Variants of a nanobody against a DUF3368 domain-containing protein

The target was a DUF3368 domain-containing protein from Cyanophyceae, possibly a single domain of it: MNKIVINTSPLIVLFKSQLTYFLPQLFTEIIVPSRVWSEIVKAGKIDIASQQLPNSTWAKQVKVSEISSLILPWGIDCGESEVLTFALENNGYRAVIDDAAARKVAKSLNIPFMGTLGILILAKKQGLITSISEPIQALQEAGLWLSNDLIQLLKEQVKE

The binder began as this nanobody, numbered sequentially like the target: QLQLVETGGGLVKPGGSLRLSCVVSGFSSSDPWFAWVRQAPGKELEWVSSINWNGGSTYYEDSVKGRFTISTDNAKNTLYLQMSSLKPEDTAVYYCARLEFSEDLGIFDFDHWGQGTQVTVSS

Here is the predicted structure of the unmutated complex.
Amino acid sequence: MNKIVINTSPLIVLFKSQLTYFLPQLFTEIIVPSRVWSEIVKAGKIDIASQQLPNSTWAKQVKVSEISSLILPWGIDCGESEVLTFALENNGYRAVIDDAAARKVAKSLNIPFMGTLGILILAKKQGLITSISEPIQALQEAGLWLSNDLIQLLKEQVKE
Amino acid sequence: QLQLVETGGGLVKPGGSLRLSCVVSGFSSSDPWFAWVRQAPGKELEWVSSINWNGGSTYYEDSVKGRFTISTDNAKNTLYLQMSSLKPEDTAVYYCARLEFSEDLGIFDFDHWGQGTQVTVSS
């Protein structure tokens, strides 16, 4: 599956870690719902994500008019609701989400999804990087919550 | 059939010790990982510790390092969590779970759970 719809926090940490160049190399379409777009550029922060997203030609902003009635009852964040609604209603797209509540919704509704670490693993499998060690530390420093012990467990799982 | 059954919970005073046990049955031996996960009243699930059953590698959440020890006993098919220097904030239901990293999803996933055992740390 090579088309994605991406949520706010994965996109912010990818900008802050300077790893967004992976996205157009891995995916043929990268959808950013208008709510997610707004959260990044209108948050009032002068950071690299808010500065760079408007100039990113690979990012396609899409308006999600209504949240799916299948998703609304779960009470998850508005940005996540738009991401999951888009993926539910459009075949061939995978949601990029890290939050456990959003992942539970995706699992329950059979919405294809992946986490931010999944982008990194896919980049390694496609030869864009040879090791996850430096990129995962950059993601942690950019705000992806991972304890150092979970990072070591991940490295052991991928045999590094 | 993978089954996980926790025991050993109870009431303990601050500064005390407790050992939780998890009897594991029906798993295959190809590189299995197991974890202790807890849920305090009104809080989200929190990963506590993980162990590779075969290799013995162990990992801990920062707040429990130096106080908790995860281990296994192959002869008894049992996973342990030795808890010491217990604090009121350690009060939770403790679950034994199988841990898997999904490469396809890029997430850690707990795909099998025990029923949980209550630990209460109180004066």

All structures and effects on binding were computed, not measured.

The first variant combined Y59R in CDR2 with G106F and D109W in CDR3, and was predicted to be a setback. In the parent, Y59 lay against target D149, Q152 and L153 and hydrogen-bonded to E156, G106 grazed the target, and D109 formed a salt bridge with target K107. The variant could not be placed reliably, and no single change could be blamed.

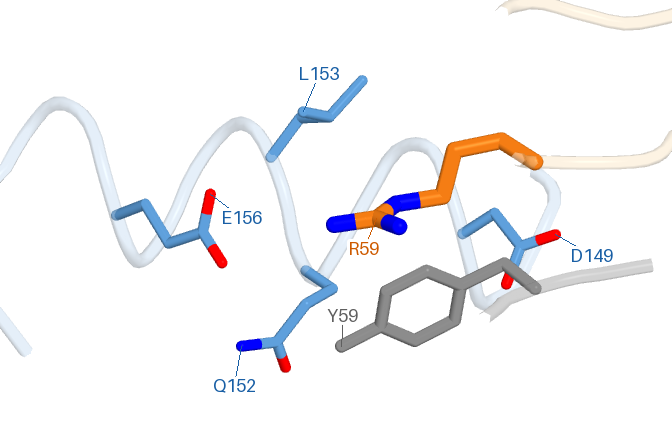
Y59R is shown with the old side chain gray, the new one orange, and target D149, Q152, L153 and E156 blue. Only one of the repeated predictions is pictured each time, with dashes for its possible hydrogen bonds; the text follows the consensus of the predictions, so the two can differ.

In a word, the prediction for F101I in CDR3 was worse. The phenylalanine had rested on target I121, L154 and Q157. No dependable model emerged with isoleucine, whose shorter, branched side chain may have been unable to span those helical residues.

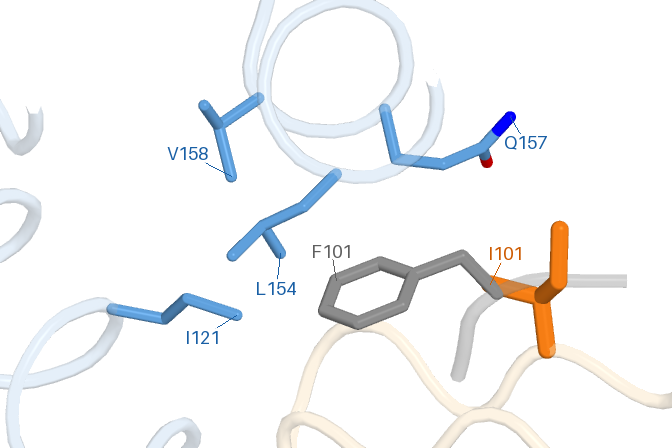
F101I is shown with target I121, L154, Q157 and V158.

F108L, also in CDR3, made for a worse predicted binder. The ring had covered target L153 and L154, and without it the binding arrangement became uncertain. Since leucine is also hydrophobic, size or shape probably mattered here.

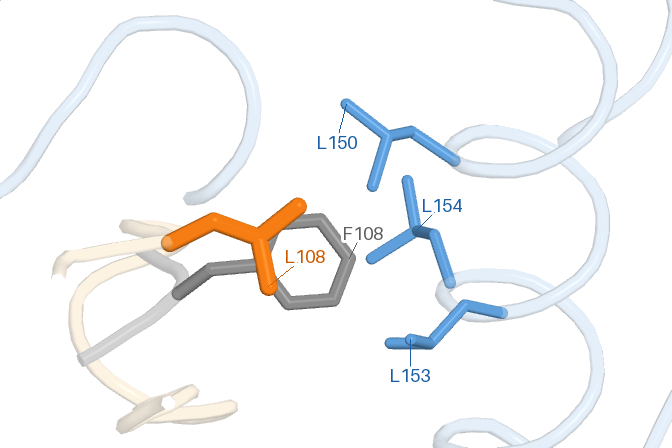
F108L is shown with target L150, L153 and L154.

Following D109W alone, the complex showed impaired predicted binding and no trustworthy geometry. The change removed the charge that paired with target K107, but it also added a bulky ring, which may itself have been hard to accommodate.

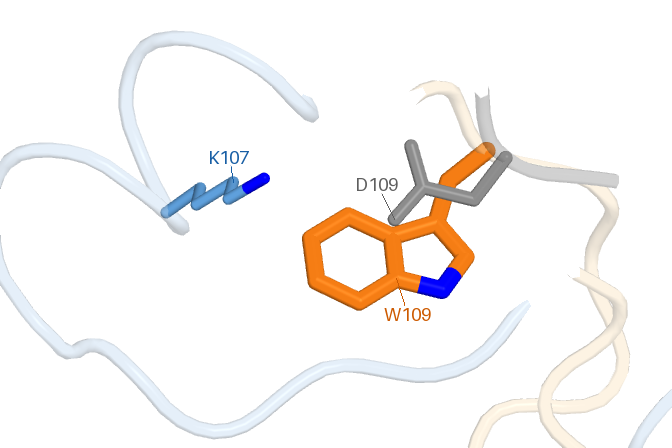
D109W is shown beside target K107.

L105F in CDR3 was expected to weaken binding. The leucine had leaned on target F113 while its backbone hydrogen-bonded to that of target G115. The variant had no reliable placement, perhaps because a rigid ring fitted poorly where the backbones met. The starting design remained the parent.

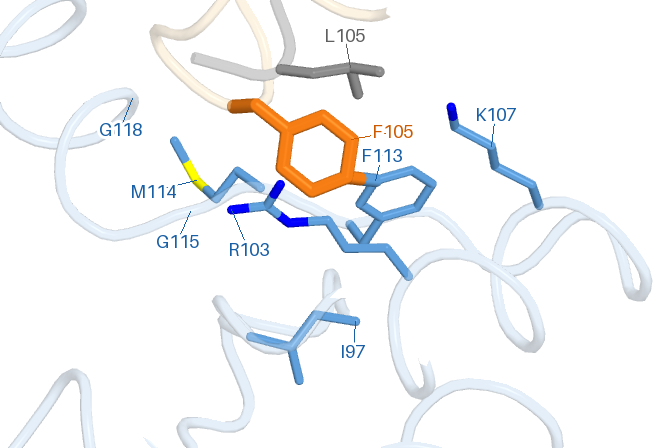
L105F is shown with target residues including R103, F113 and G115.

With W33Y in CDR1, predicted binding went up sharply. Tyrosine kept the tryptophan's contacts with target L153 and E156 and added a hydrogen bond to E156, suggesting that a smaller side chain with a hydroxyl suited this partly polar spot. Elsewhere, binder F101 reached target L117 and traded its packing against Q157 for a backbone hydrogen bond, while binder D104 gained a salt bridge to target R94. This variant became the parent.

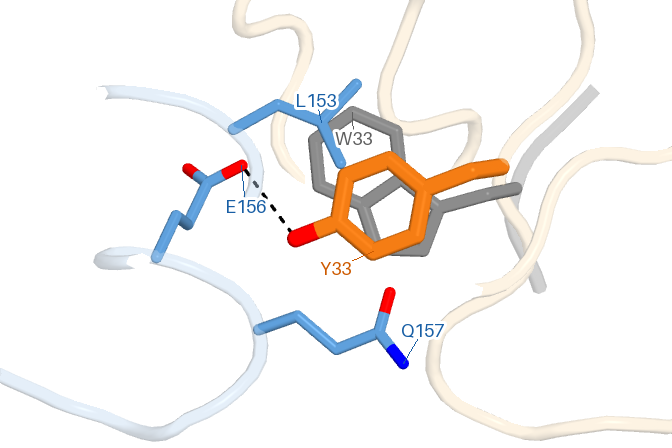
W33Y is shown with target L153, E156 and Q157.

Together, Y33T and the CDR3 changes E100Y and I107F were a predicted improvement. T33 gave up the tyrosine's contacts for a hydrogen bond to target Q157, which Y100, like the glutamate before it, only brushed. F107 kept the isoleucine's contacts with target R103 and F113 and extended to D98, M114 and G115. That broader coverage was a plausible contributor, although no change was tested alone. All three were carried forward.

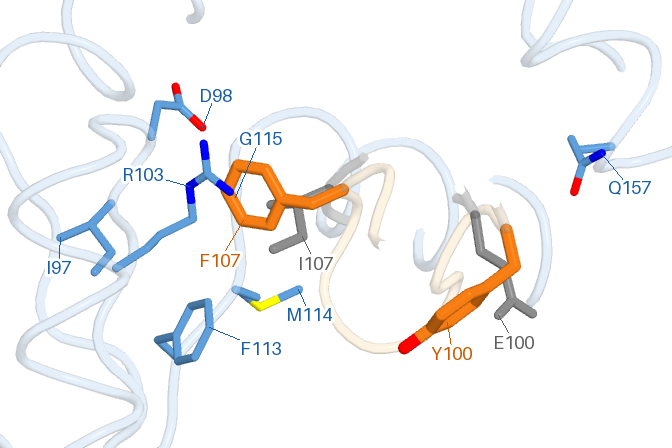
I107F and E100Y are shown with target residues including D98, R103, F113 and Q157.

The computed verdict on F107E was far worse. The ring had spread across target D98, R103, F113, M114 and G115, whereas the glutamate variant found no convincing fit. Losing that nonpolar surface and bringing a negative charge near target D98 probably outweighed any attraction to R103.

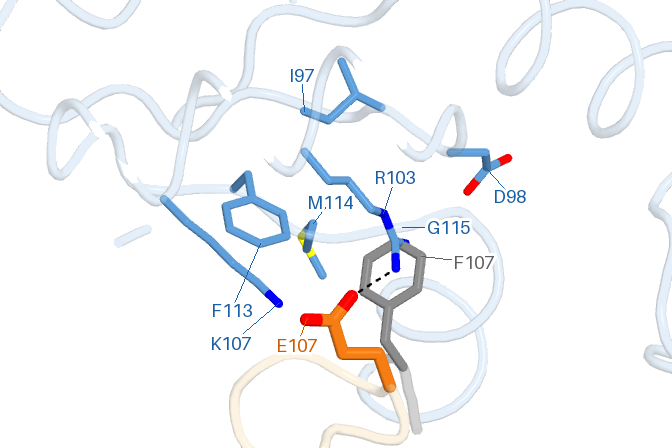
F107E is shown with target residues including D98, R103 and F113.

Combining Y100E, L105Y and F107Y made for a much worse predicted binder. Y105 kept the leucine's contacts and added packing and a hydrogen bond with target R103, but Y107 retained only R103 from the phenylalanine's patch. E100 made no lasting contact, and binder T33 and F101 lost their hydrogen bonds to target Q157. The new tyrosines may have competed for space, though their effects could not be separated from that of Y100E.

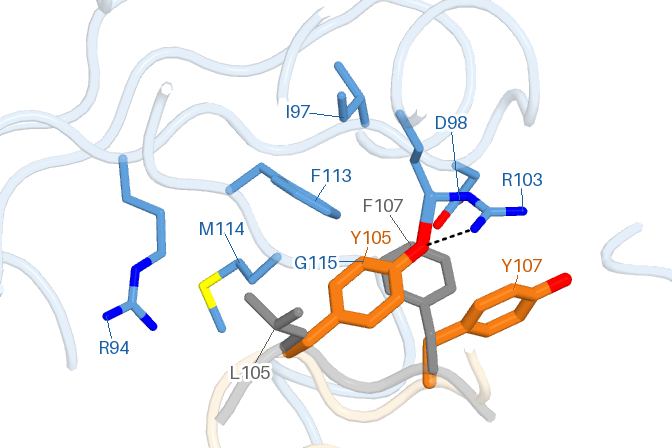
L105Y and F107Y are shown with target residues including R103, F113 and G115.

Following Y100A, E103D and F107Y, modelled binding was severely impaired, and the complex could not be positioned with confidence. In the parent, E103 had lain against target I121 and formed a salt bridge with K125, which a shorter aspartate might struggle to reach. F107Y again appeared in a poor variant, but either accompanying change could have been responsible.

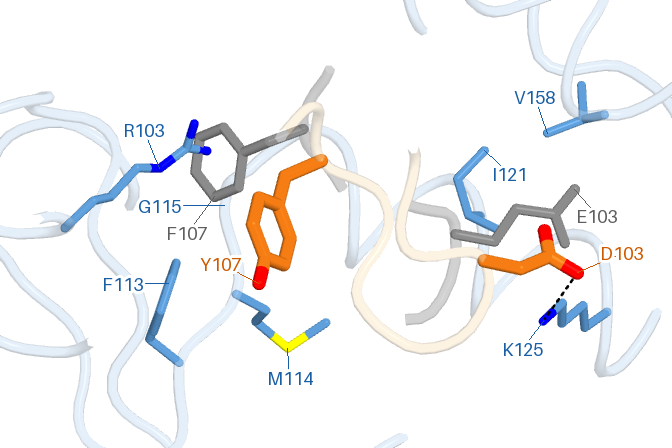
F107Y and E103D are shown with target residues including R103, F113, I121 and K125.

Y59I was expected to weaken binding greatly. Isoleucine touched only target D149, losing Q152, L153 and the hydrogen bond to E156. The binder's framework also suffered, as W47 lost target L150 and Y60 lost its backbone hydrogen bond to target D149. Tyrosine's long ring and terminal hydroxyl seemed to help seat the nanobody along this helix.

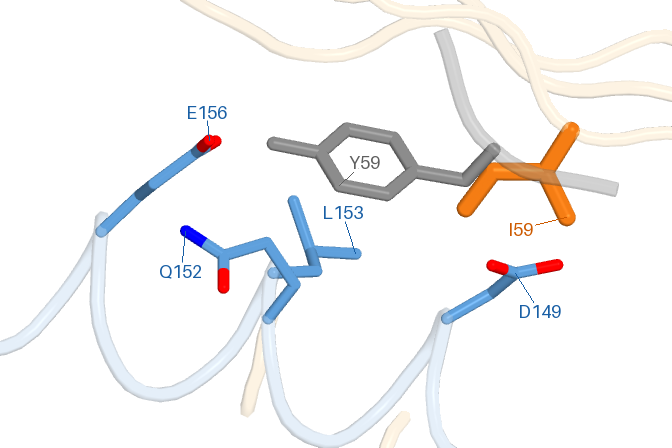
Y59I is shown with target D149, Q152, L153 and E156.

With S102N in CDR3, predicted binding went up. Neither serine nor asparagine touched the target consistently, and the salt bridge from binder D109 to target K107 disappeared, so the contacts did not explain the gain. This variant became the parent.

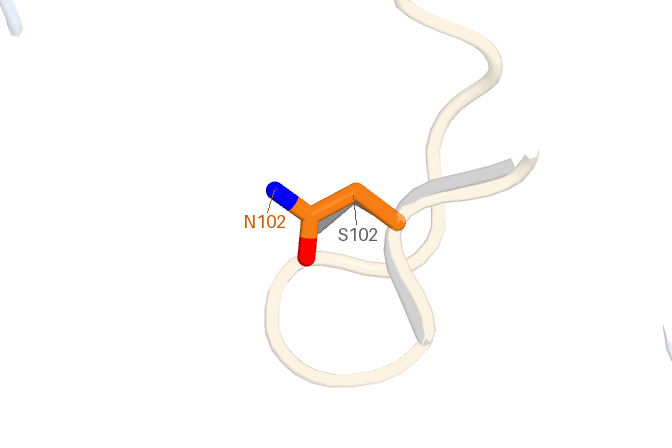
S102N is shown with no target residue near enough to draw.

S57G in CDR2 was likely a wash, according to the prediction. Serine in this parent only skimmed target E156, as did glycine, so the side chain apparently contributed little. Binder D109 regained its bridge to target K107 without evident benefit, and the parent kept S57.

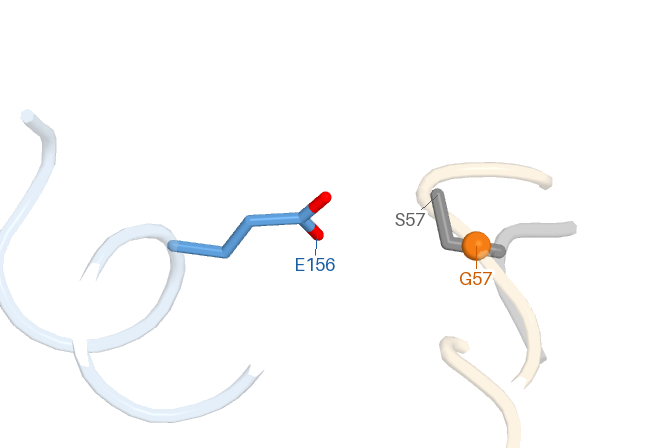
S57G is shown beside target E156.

Summed up in a word, the prediction for F108I was worse. Isoleucine held on to target L153 and L154 but lost L150, which the ring reached in this parent. Binder W47 also lost target L150, and binder F101 lost target L117. As with F108L, a smaller aliphatic side chain seemed unable to cover the leucine patch.

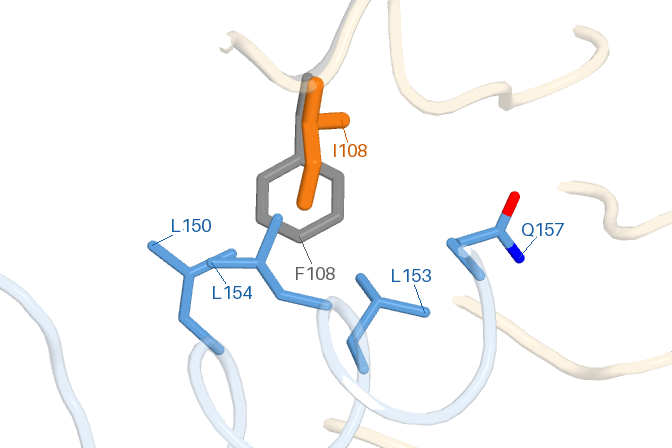
F108I is shown with target L150, L153, L154 and Q157.

G55S in CDR2 made for a better predicted binder. Glycine had made no persistent contact, whereas serine hydrogen-bonded to target E156, replacing a bond from binder N52. A small hydroxyl donor suits a carboxylate, though a new salt bridge from binder D31 to target K159 and added packing of binder Y59 against target E156 may also have helped. The change was carried forward.

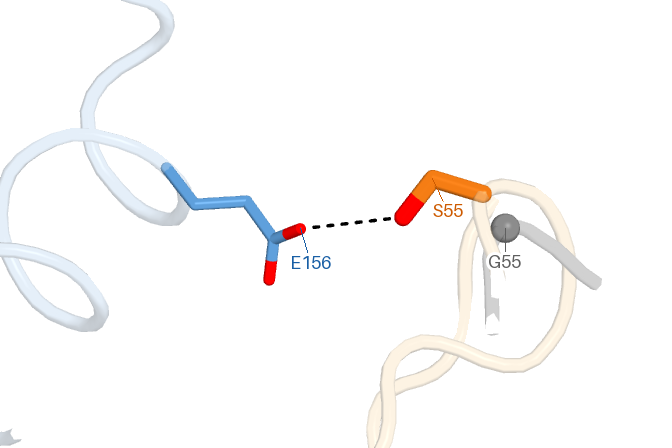
G55S is shown beside target E156.

Following Y59R, D104E and F107L, the complex showed greatly impaired predicted binding. The nanobody shifted on the target, and R59 made only glancing contacts in place of the tyrosine's packing and hydrogen bond. E104 lost the backbone hydrogen bond to target R94, while L107 kept target R103, F113 and G115 but lost D98. The earlier Y59I result made the missing tyrosine a reasonable suspect, without proving it the cause.

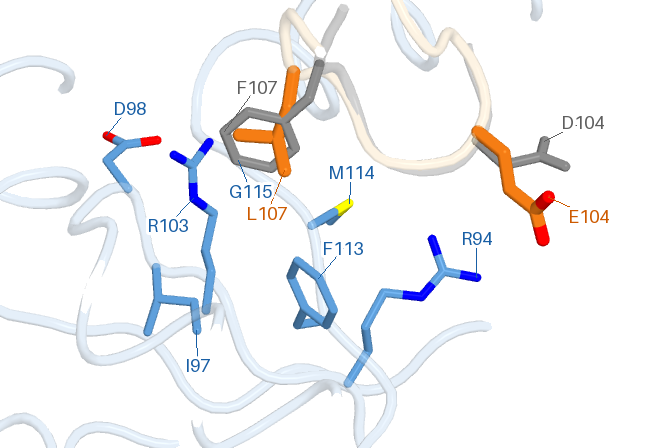
F107L and D104E are shown with target residues including R94, D98, R103 and F113.

The best design overall carried W33T, G55S, E100Y, S102N and I107F relative to the start. It had a confidently modelled interface and was predicted to bind far better: QLQLVETGGGLVKPGGSLRLSCVVSGFSSSDPTFAWVRQAPGKELEWVSSINWNSGSTYYEDSVKGRFTISTDNAKNTLYLQMSSLKPEDTAVYYCARLYFNEDLGFFDFDHWGQGTQVTVSS

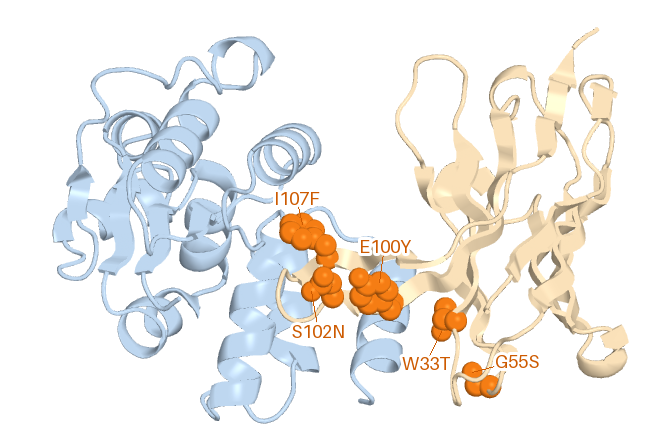
The final complex is shown with the target pale blue, the binder pale orange and the side chains that differ from the start as orange spheres.

Against this target, the predictions favored aromatic side chains at the main contacts. Binder Y59 lay along the target helix from D149 to E156, F108 covered its leucines, and F101 spanned target L117, I121, L154 and Q157. Phenylalanine was also the best-supported choice at binder position 107, against target R103 and F113, with leucine at binder position 105, where the backbones met. From the framework, W47 touched target L150, while Y60 and K65 engaged target D149.

Around these contacts, the favored design used small hydroxyl side chains and complementary charges. Binder T33 and S55 hydrogen-bonded to target Q157 and E156, and binder D31 and E103 paired with target K159 and K125, although of these only S55 was tested alone. Asparagine was preferred to serine at binder position 102 for no visible reason. In the binder, the predictions argued against smaller aliphatic residues at 59, 101 and 108, a negative charge at 107, an aromatic ring at 105, and tryptophan at 33 or 109. Tyrosine at 107 also looked unfavorable, though it was only tried alongside other changes.